Biochemist: The target is a ricin-type beta-trefoil lectin protein from Actinoplanes, possibly just one domain of it, and the binder is an antibody Fv.

Target sequence: MIVQRHWWNGSSTARFRRDVYIRSDGFQWDVLVQIGGTAGRYRVQECPGRGSALIVADAWRGSNEDWQELEPQAAAG

Starting design: VH: QVQLQQSGAELVKPGASVKLSCKASGYTFTRSSMNWVRQRPEQGLEWIGWIFPEDGRTQYNEKFKGKATLTTDTSSSTAYMQLSRLTSEDSAVYFCAREYNGFTMGYWGQGTLVTVSA VL: DIVMTQSPATLSVTPGDRVSLSCRASQSISYVLHWYQQKSHESPRLLIKYAKTLESGIPSRFSGSGSGSDFTLSINSVEPEDVGVYYCQNNFYAIDTFGAGTKLELK

Backbone model:
């Protein structure tokens, strides 16, 4: 699975950092949600397609935070 | 058709352990998290934890750490929950539930009754 | 941890009534709020996901609303078969939390 889209909530504190990824291998799609950065907890859910993954990723980002989209290769920066 | 068939009722003594099973069919077992939920008599639903069968990763409700252990056997598409050091407070119905299409528990097993009695 | 508070604990109704069940989260969970119905001696059944999206096969008399921390499940015209317990649940922070439930019963 290769990261297609990546957002983070802009939190300056790792404990409260949230990241949302949409991943695909060209045929399968999933959403990965992460709490506490790369060392934190994460959960993965397979999605029927890209449209479904976009809906799930939008729901997880929430309206109360300043979510920013990152380039997949820039996500490590 | 997605089906979750849970193991039969258990009658056990305090201090014992029990291992409950949830056999899944009708979907790709390794690509969905399996949740476990407790319901004690006349009580609400309590989330115990989930396991992601692809890599065996788990997340537990803190209340159940040390009480519940979640595992899977991918060759048989079966999820397991072991409950240890049973007391009367553990008497309950235990459900497995599959997450699909947005992290919702859309598919539930029929539940397994565990009765802890001297 | 997020606490989900449901009210009322019990709601006694007459068939045909319009009813509303409340669910409040202790902090914002966006729209990541799901509703389940559990009838006596049955497994829970997903009714509504993401606050307002009706699950396939659920009667249109059910609807959901709300965002952030305040959510409502509505039944436009209660049927006798709607008797049961209704739970809200969130998994916004990858840890699932259920409310205590609202019991819907006939007068």

Where is the site?

Structural biologist: It spans the target's strand from Arg41 to Glu46, another carrying Val31, Val33 and Ile35, and a helix bearing Val56, Ala59 and Trp60. I mark binder residues VH or VL, numbered sequentially along each chain; unmarked residues are the target's. Every structure and binding effect here is a computational prediction, not a measurement.

Biochemist: The first mutant combines VH G102Y and VL D96E. VH Gly102 grazes Gln45 and Val56, and VL Asp96 forms a salt bridge with Arg43. Is the pair neutral for binding?

Structural biologist: No, it is predicted to be detrimental, so we keep the starting design. No reliable pose emerges. The ring may crowd the interface, or the longer acid may misplace its charge, but the two effects can't be separated.

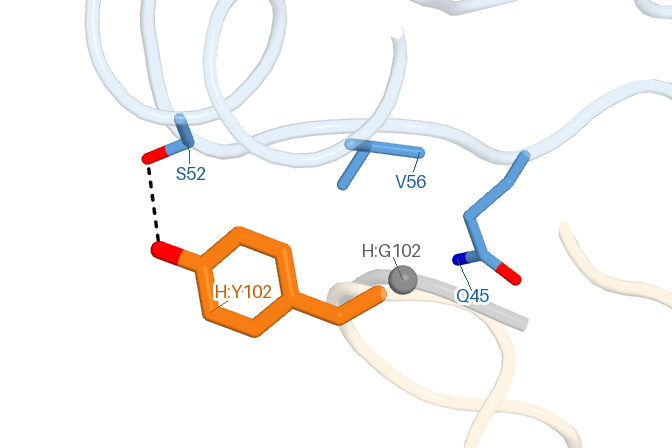
VH G102Y beside Gln45, Ser52 and Val56, with the old side chain gray, the new one orange and target residues blue. The close-ups each come from a single predicted structure, whose polar contacts are dashed; the discussion ignores those that don't recur across predictions.

Biochemist: VH Tyr100 brushes Gln45 and Pro48, and VL Ala94 just reaches Ile35. How would binding shift with VH Y100H and VL A94L together?

Structural biologist: It would probably strengthen greatly, and this becomes the best design so far. VH His100 makes a backbone hydrogen bond to Gln45, while VL Leu94 nestles against Val33, Ile35, Arg41, Tyr42, Arg43 and Trp60. VL Tyr93 gains Ile35, though VH Gln59 loses Arg41. Leucine plausibly fills a greasy hollow that alanine leaves empty, but either mutation could contribute.

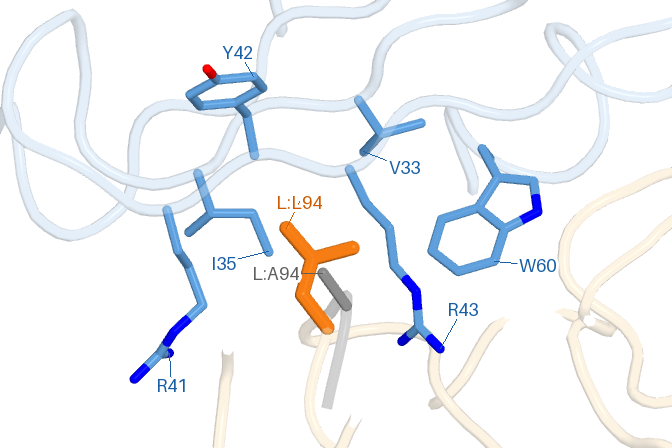
VL A94L among Val33, Ile35, Arg41, Tyr42, Arg43 and Trp60.

Biochemist: VL Ile95 has no consistent contact with the target. True or false: VL I95T would outperform the best design so far.

Structural biologist: False, it is predicted to underperform. The threonine skims Arg41, and VH Gln59 regains its packing there, so the contacts don't explain the loss. Perhaps isoleucine supports the shape of CDR-L3.

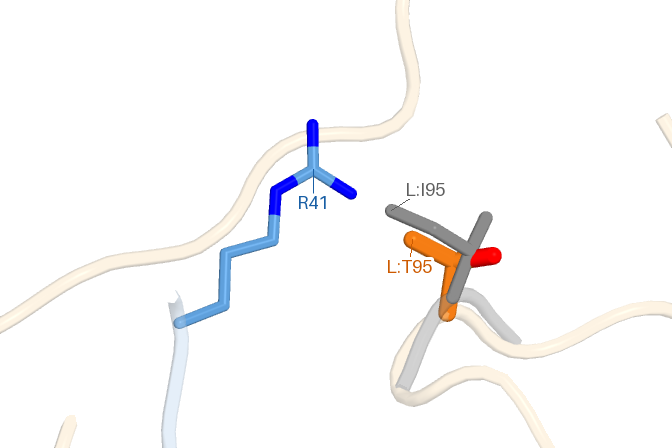
VL I95T near Arg41.

Biochemist: VH Arg57 lies against Tyr42 and hydrogen bonds to both its side chain and its backbone. Could VH R57L boost binding?

Structural biologist: No, it likely reduces binding in the model. Leucine still rests on Tyr42, but its side chain cannot form hydrogen bonds, which suggests that packing alone is not enough here.

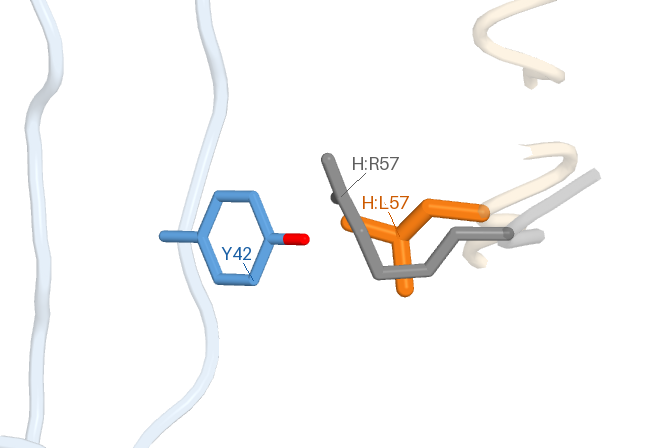
VH R57L beside Tyr42.

Biochemist: Nearby, VH Asp55 makes only glancing contact with Tyr42. Characterise the effect of VH D55N.

Structural biologist: Neutral: predicted binding is about the same, and we don't adopt it. Asparagine stays just as peripheral. VH Arg57 loses its hydrogen bonds to Tyr42 while VH Gln59 picks up packing on Arg41, so the changes may offset each other.

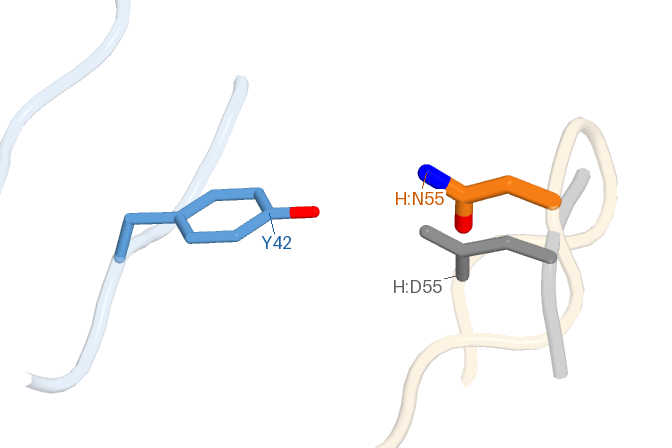
VH D55N near Tyr42.

Biochemist: VH Trp50 leans on Arg43. Is the VH W50E mutant worse at binding than the best design so far?

Structural biologist: No, it is predicted to be better, and we carry it forward. Glutamate keeps the packing and adds a salt bridge to Arg43, and VH Gln59 settles against Arg41. An acid probably suits this arginine-rich strand better than a bulky neutral ring.

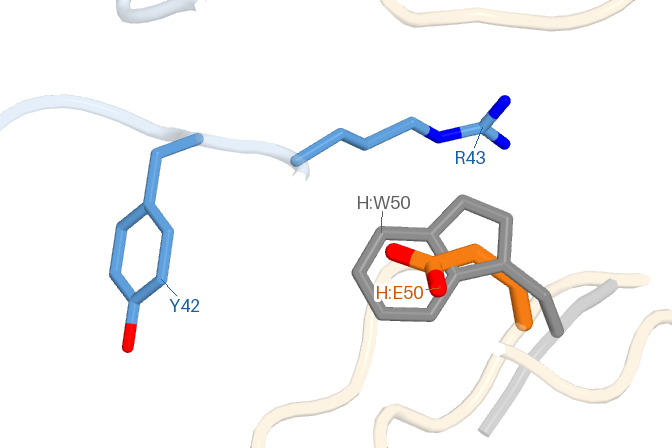
VH W50E with Tyr42 and Arg43.

Biochemist: VH Ser33, in CDR-H1, hardly reaches Val44. Is VH S33V a neutral change?

Structural biologist: No, the prediction is strongly detrimental. Valine makes no more contact with Val44 than serine does, so the interface offers no clear explanation. A branched side chain may disturb the neighbouring loops.

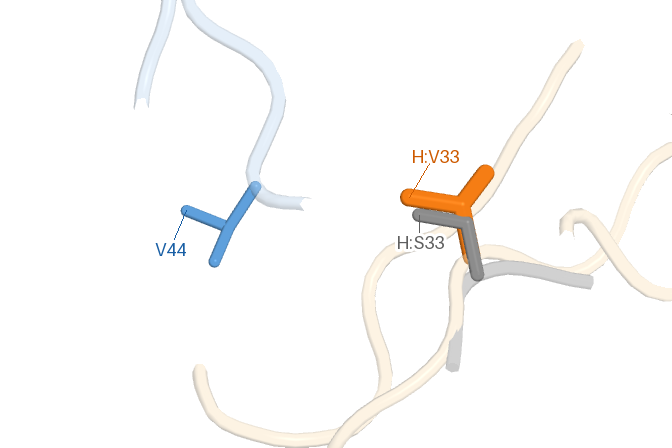
VH S33V near Val44.

Biochemist: VL Asn91 sits against Trp60. How would binding shift with VL N91T?

Structural biologist: It would likely weaken sharply, and the prediction gives no dependable pose. Threonine branches close to the backbone and lacks the amide, so it may fit poorly where CDR-L3 meets Trp60.

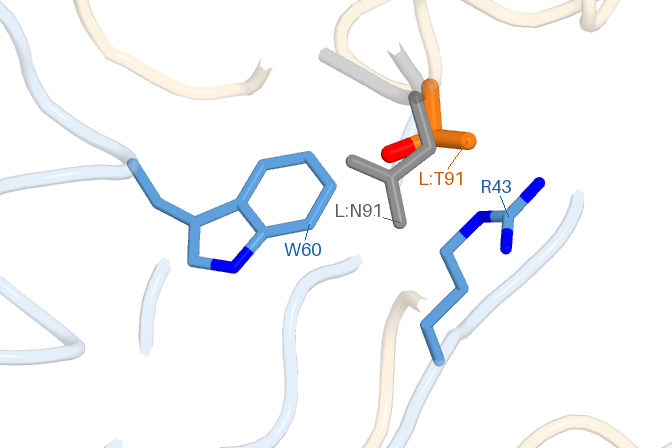
VL N91T with Arg43 and Trp60.

Biochemist: VL Leu94 is surrounded by Val33, Gln34, Ile35, Arg41, Tyr42, Arg43 and Trp60. True or false: VL L94E would outperform the best design so far.

Structural biologist: False, it is expected to do far worse, with no trustworthy placement on the target. Despite the nearby arginines, this hollow seems to be mainly hydrophobic, and burying a carboxylate in it would be costly.

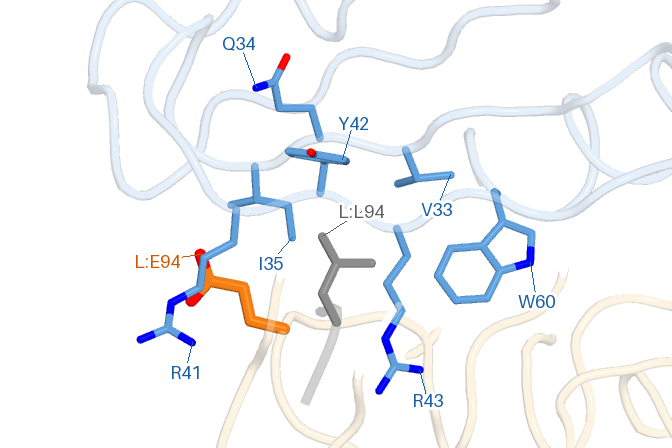
VL L94E laid onto the earlier design's pose, among Val33, Gln34, Ile35, Arg41, Tyr42, Arg43 and Trp60.

Biochemist: VL Val32, in CDR-L1, rests on Trp60. Could VL V32Q boost binding?

Structural biologist: Yes, the model suggests it does, making this the best design so far. Glutamine stays on Trp60 and reaches Arg18 with a hydrogen bond, which probably helps. VL Tyr93 gains Phe16, and VL Leu94 adds a backbone hydrogen bond to Arg43. In exchange, VH Glu50 loses its salt bridge, and VL Tyr31 its hydrogen bonds to Asp58 and Ala59.

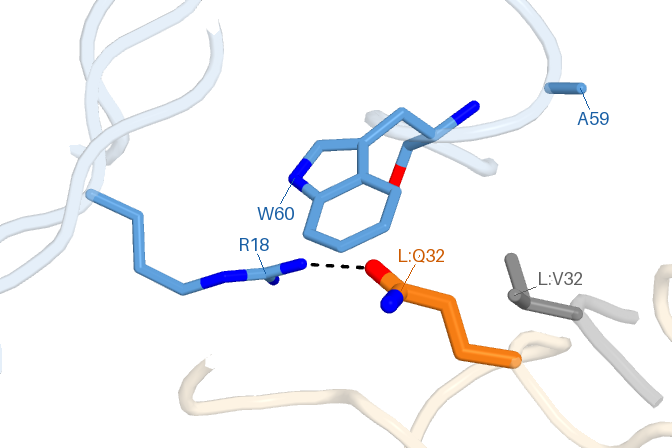
VL V32Q with Arg18, Ala59 and Trp60.

Biochemist: VH Phe103, in CDR-H3, packs among Val31, Val33, Arg43, Val44, Gln45, Val56 and Trp60, and its backbone hydrogen bonds to Gln45. Characterise the effect of VH F103Y.

Structural biologist: Very unfavourable: predicted binding suffers badly, and the pose becomes uncertain. Tyrosine adds only a hydroxyl, but a snug, valine-lined pocket probably has neither room nor a partner for it.

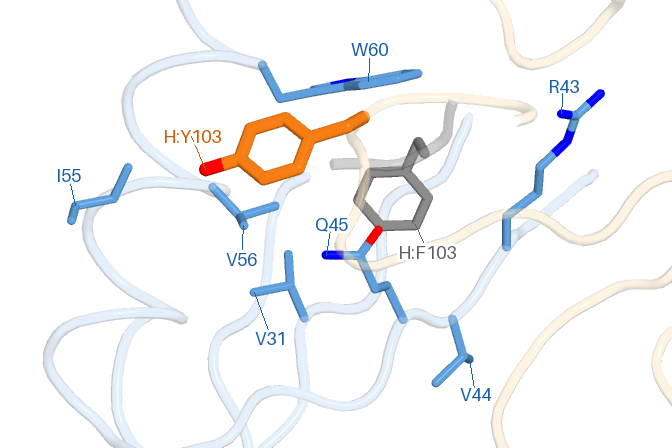
VH F103Y laid onto the earlier design's pose, among Val31, Arg43, Val44, Gln45, Ile55, Val56 and Trp60.

Biochemist: VL Leu94 now has that backbone bond to Arg43 as well as its packing. Is VL L94S worse than the best design so far?

Structural biologist: Yes, it is predicted to be much worse, without a convincing pose. Serine could offer the same backbone bond but would leave the hollow largely empty. Together with the glutamate result, this points to a need for hydrophobic bulk.

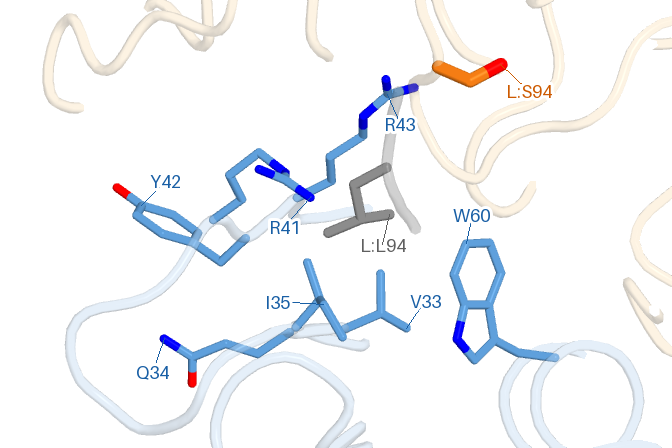
VL L94S laid onto the earlier design's pose, among Val33, Gln34, Ile35, Arg41, Tyr42, Arg43 and Trp60.

Biochemist: VL Tyr31 lies against Asn64, in the loop after the helix. Is VL Y31H neutral?

Structural biologist: Yes, it is predicted to be about neutral, and tyrosine stays. Histidine only skirts Gly62 and Asn64, so the packing at this edge seems to contribute little.

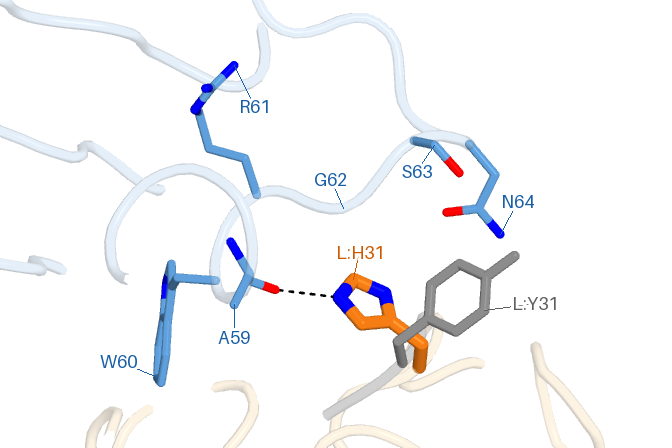
VL Y31H beside the stretch from Ala59 to Asn64.

Biochemist: VH Arg57 packs on and hydrogen bonds to Tyr42. VH Gln59 contacts Arg41 and bonds to the Tyr42 backbone. How would binding shift with VH R57L plus VH Q59Y?

Structural biologist: It would likely weaken a great deal, and no credible pose remains. Both polar links to Tyr42 are probably disrupted. The leucine is already unfavourable alone in an earlier design, so the tyrosine's share is unclear.

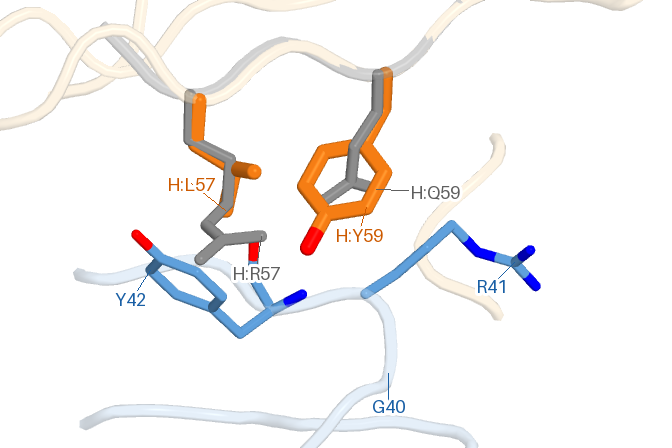
VH Q59Y and VH R57L laid onto the earlier design's pose, beside Gly40, Arg41 and Tyr42.

Biochemist: VH Gly102 now makes a backbone hydrogen bond to Gln45. True or false: VH G102F would outperform the best design so far.

Structural biologist: False, it is predicted to fall far short. The ring packs on Arg43, Val44, Gln45 and Trp60, but the binder shifts. VH Glu50 bridges to Arg41 and Arg43, yet VH Phe103 loses Val31, VH Phe52 loses Val44, and VH Arg31 loses its packing on Glu46. The original fit apparently leaves no space for a ring, which would also fit the earlier mutant with tyrosine here.

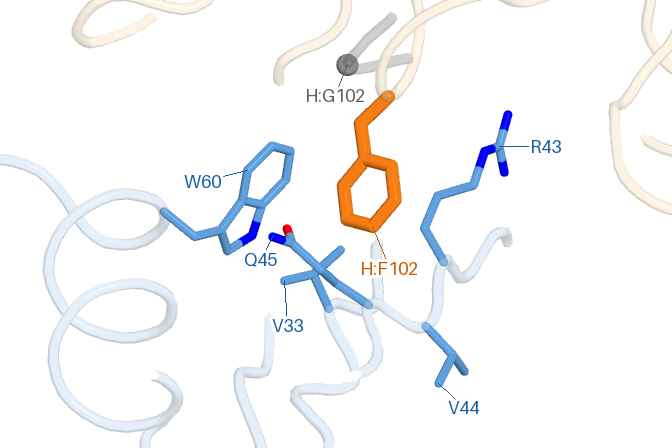
VH G102F with the old binder laid onto the new pose, beside Val33, Arg43, Val44, Gln45 and Trp60.

Biochemist: VL Asn91 still contacts Trp60. Could VL N91T boost binding now that VL Gln32 is present?

Structural biologist: No, predicted binding again drops steeply, with no reliable pose. Getting the same result in both backgrounds suggests a local need for asparagine's shape or amide.

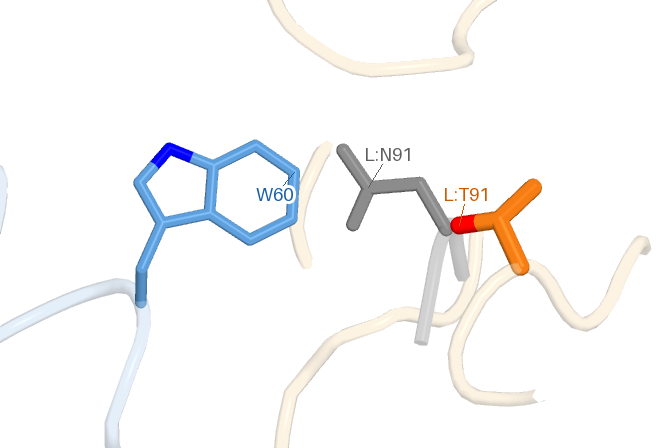
VL N91T beside Trp60.

Biochemist: VH Asp55 grazes Tyr42, while VL Gln32 bonds to Arg18 and rests on Trp60. Characterise the effect of VH D55N with VL Q32V.

Structural biologist: Unfavourable: predicted binding suffers. VH Asn55 hydrogen bonds to Tyr42, and the VH Glu50 salt bridge returns. However, VL Val32 keeps only Trp60, and VL Tyr93 loses Phe16 and its backbone bond to Arg41. Since VH D55N alone is about neutral in an earlier design, losing the glutamine is the likelier cause.

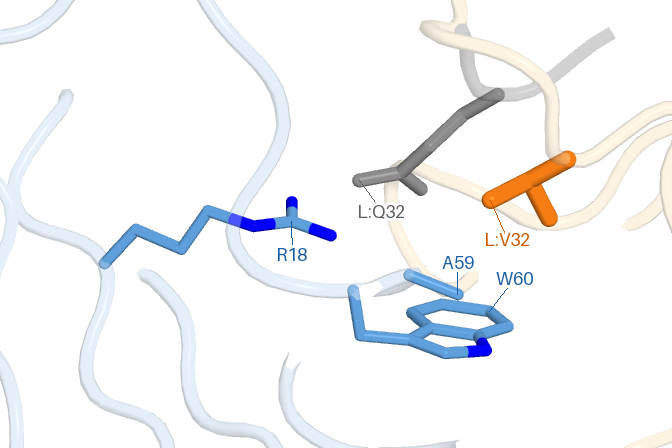
VL Q32V with Arg18, Ala59 and Trp60.

Biochemist: Which design is best overall?

Structural biologist: The one carrying VH W50E, VH Y100H, VL V32Q and VL A94L. It is predicted to bind far better than the starting design, with a confidently modelled interface.

Final design: VH: QVQLQQSGAELVKPGASVKLSCKASGYTFTRSSMNWVRQRPEQGLEWIGEIFPEDGRTQYNEKFKGKATLTTDTSSSTAYMQLSRLTSEDSAVYFCAREHNGFTMGYWGQGTLVTVSA VL: DIVMTQSPATLSVTPGDRVSLSCRASQSISYQLHWYQQKSHESPRLLIKYAKTLESGIPSRFSGSGSGSDFTLSINSVEPEDVGVYYCQNNFYLIDTFGAGTKLELK

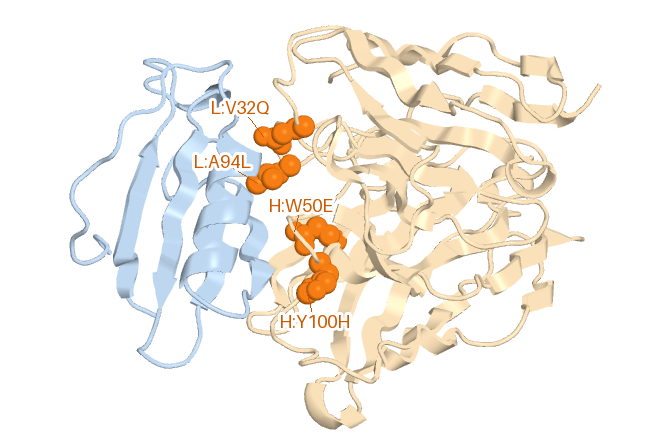
The whole final complex, with the target pale blue, the binder pale orange and side chains that differ from the start as orange spheres.

Biochemist: So what does this target want from a binder?

Structural biologist: The predictions favor hydrophobic anchors between the strands and Trp60: phenylalanine at VH 103 and leucine at VL 94. They favor glycine at VH 102, where the CDR-H3 backbone bonds to Gln45, and asparagine at VL 91 against Trp60.

Around that core, they favor polar partners: VL Gln32 for Arg18, VH Arg57 and VH Gln59 along Arg41 and Tyr42, and acids near Arg43. In the final model, VH Glu99 and VL Asp96 form the salt bridges to Arg43 while VH Glu50 packs against it, though neither bridging residue is tested alone. VH 55 and VL 31 appear tolerant of conservative changes.

The predictions argue against a hydroxyl on the VH 103 ring, an acid or small polar residue at VL 94, a ring at VH 102, leucine at VH 57 and threonine at VL 91. They also favor keeping VH Ser33 and VL Ile95, which shows that a residue with little target contact is not necessarily free to change.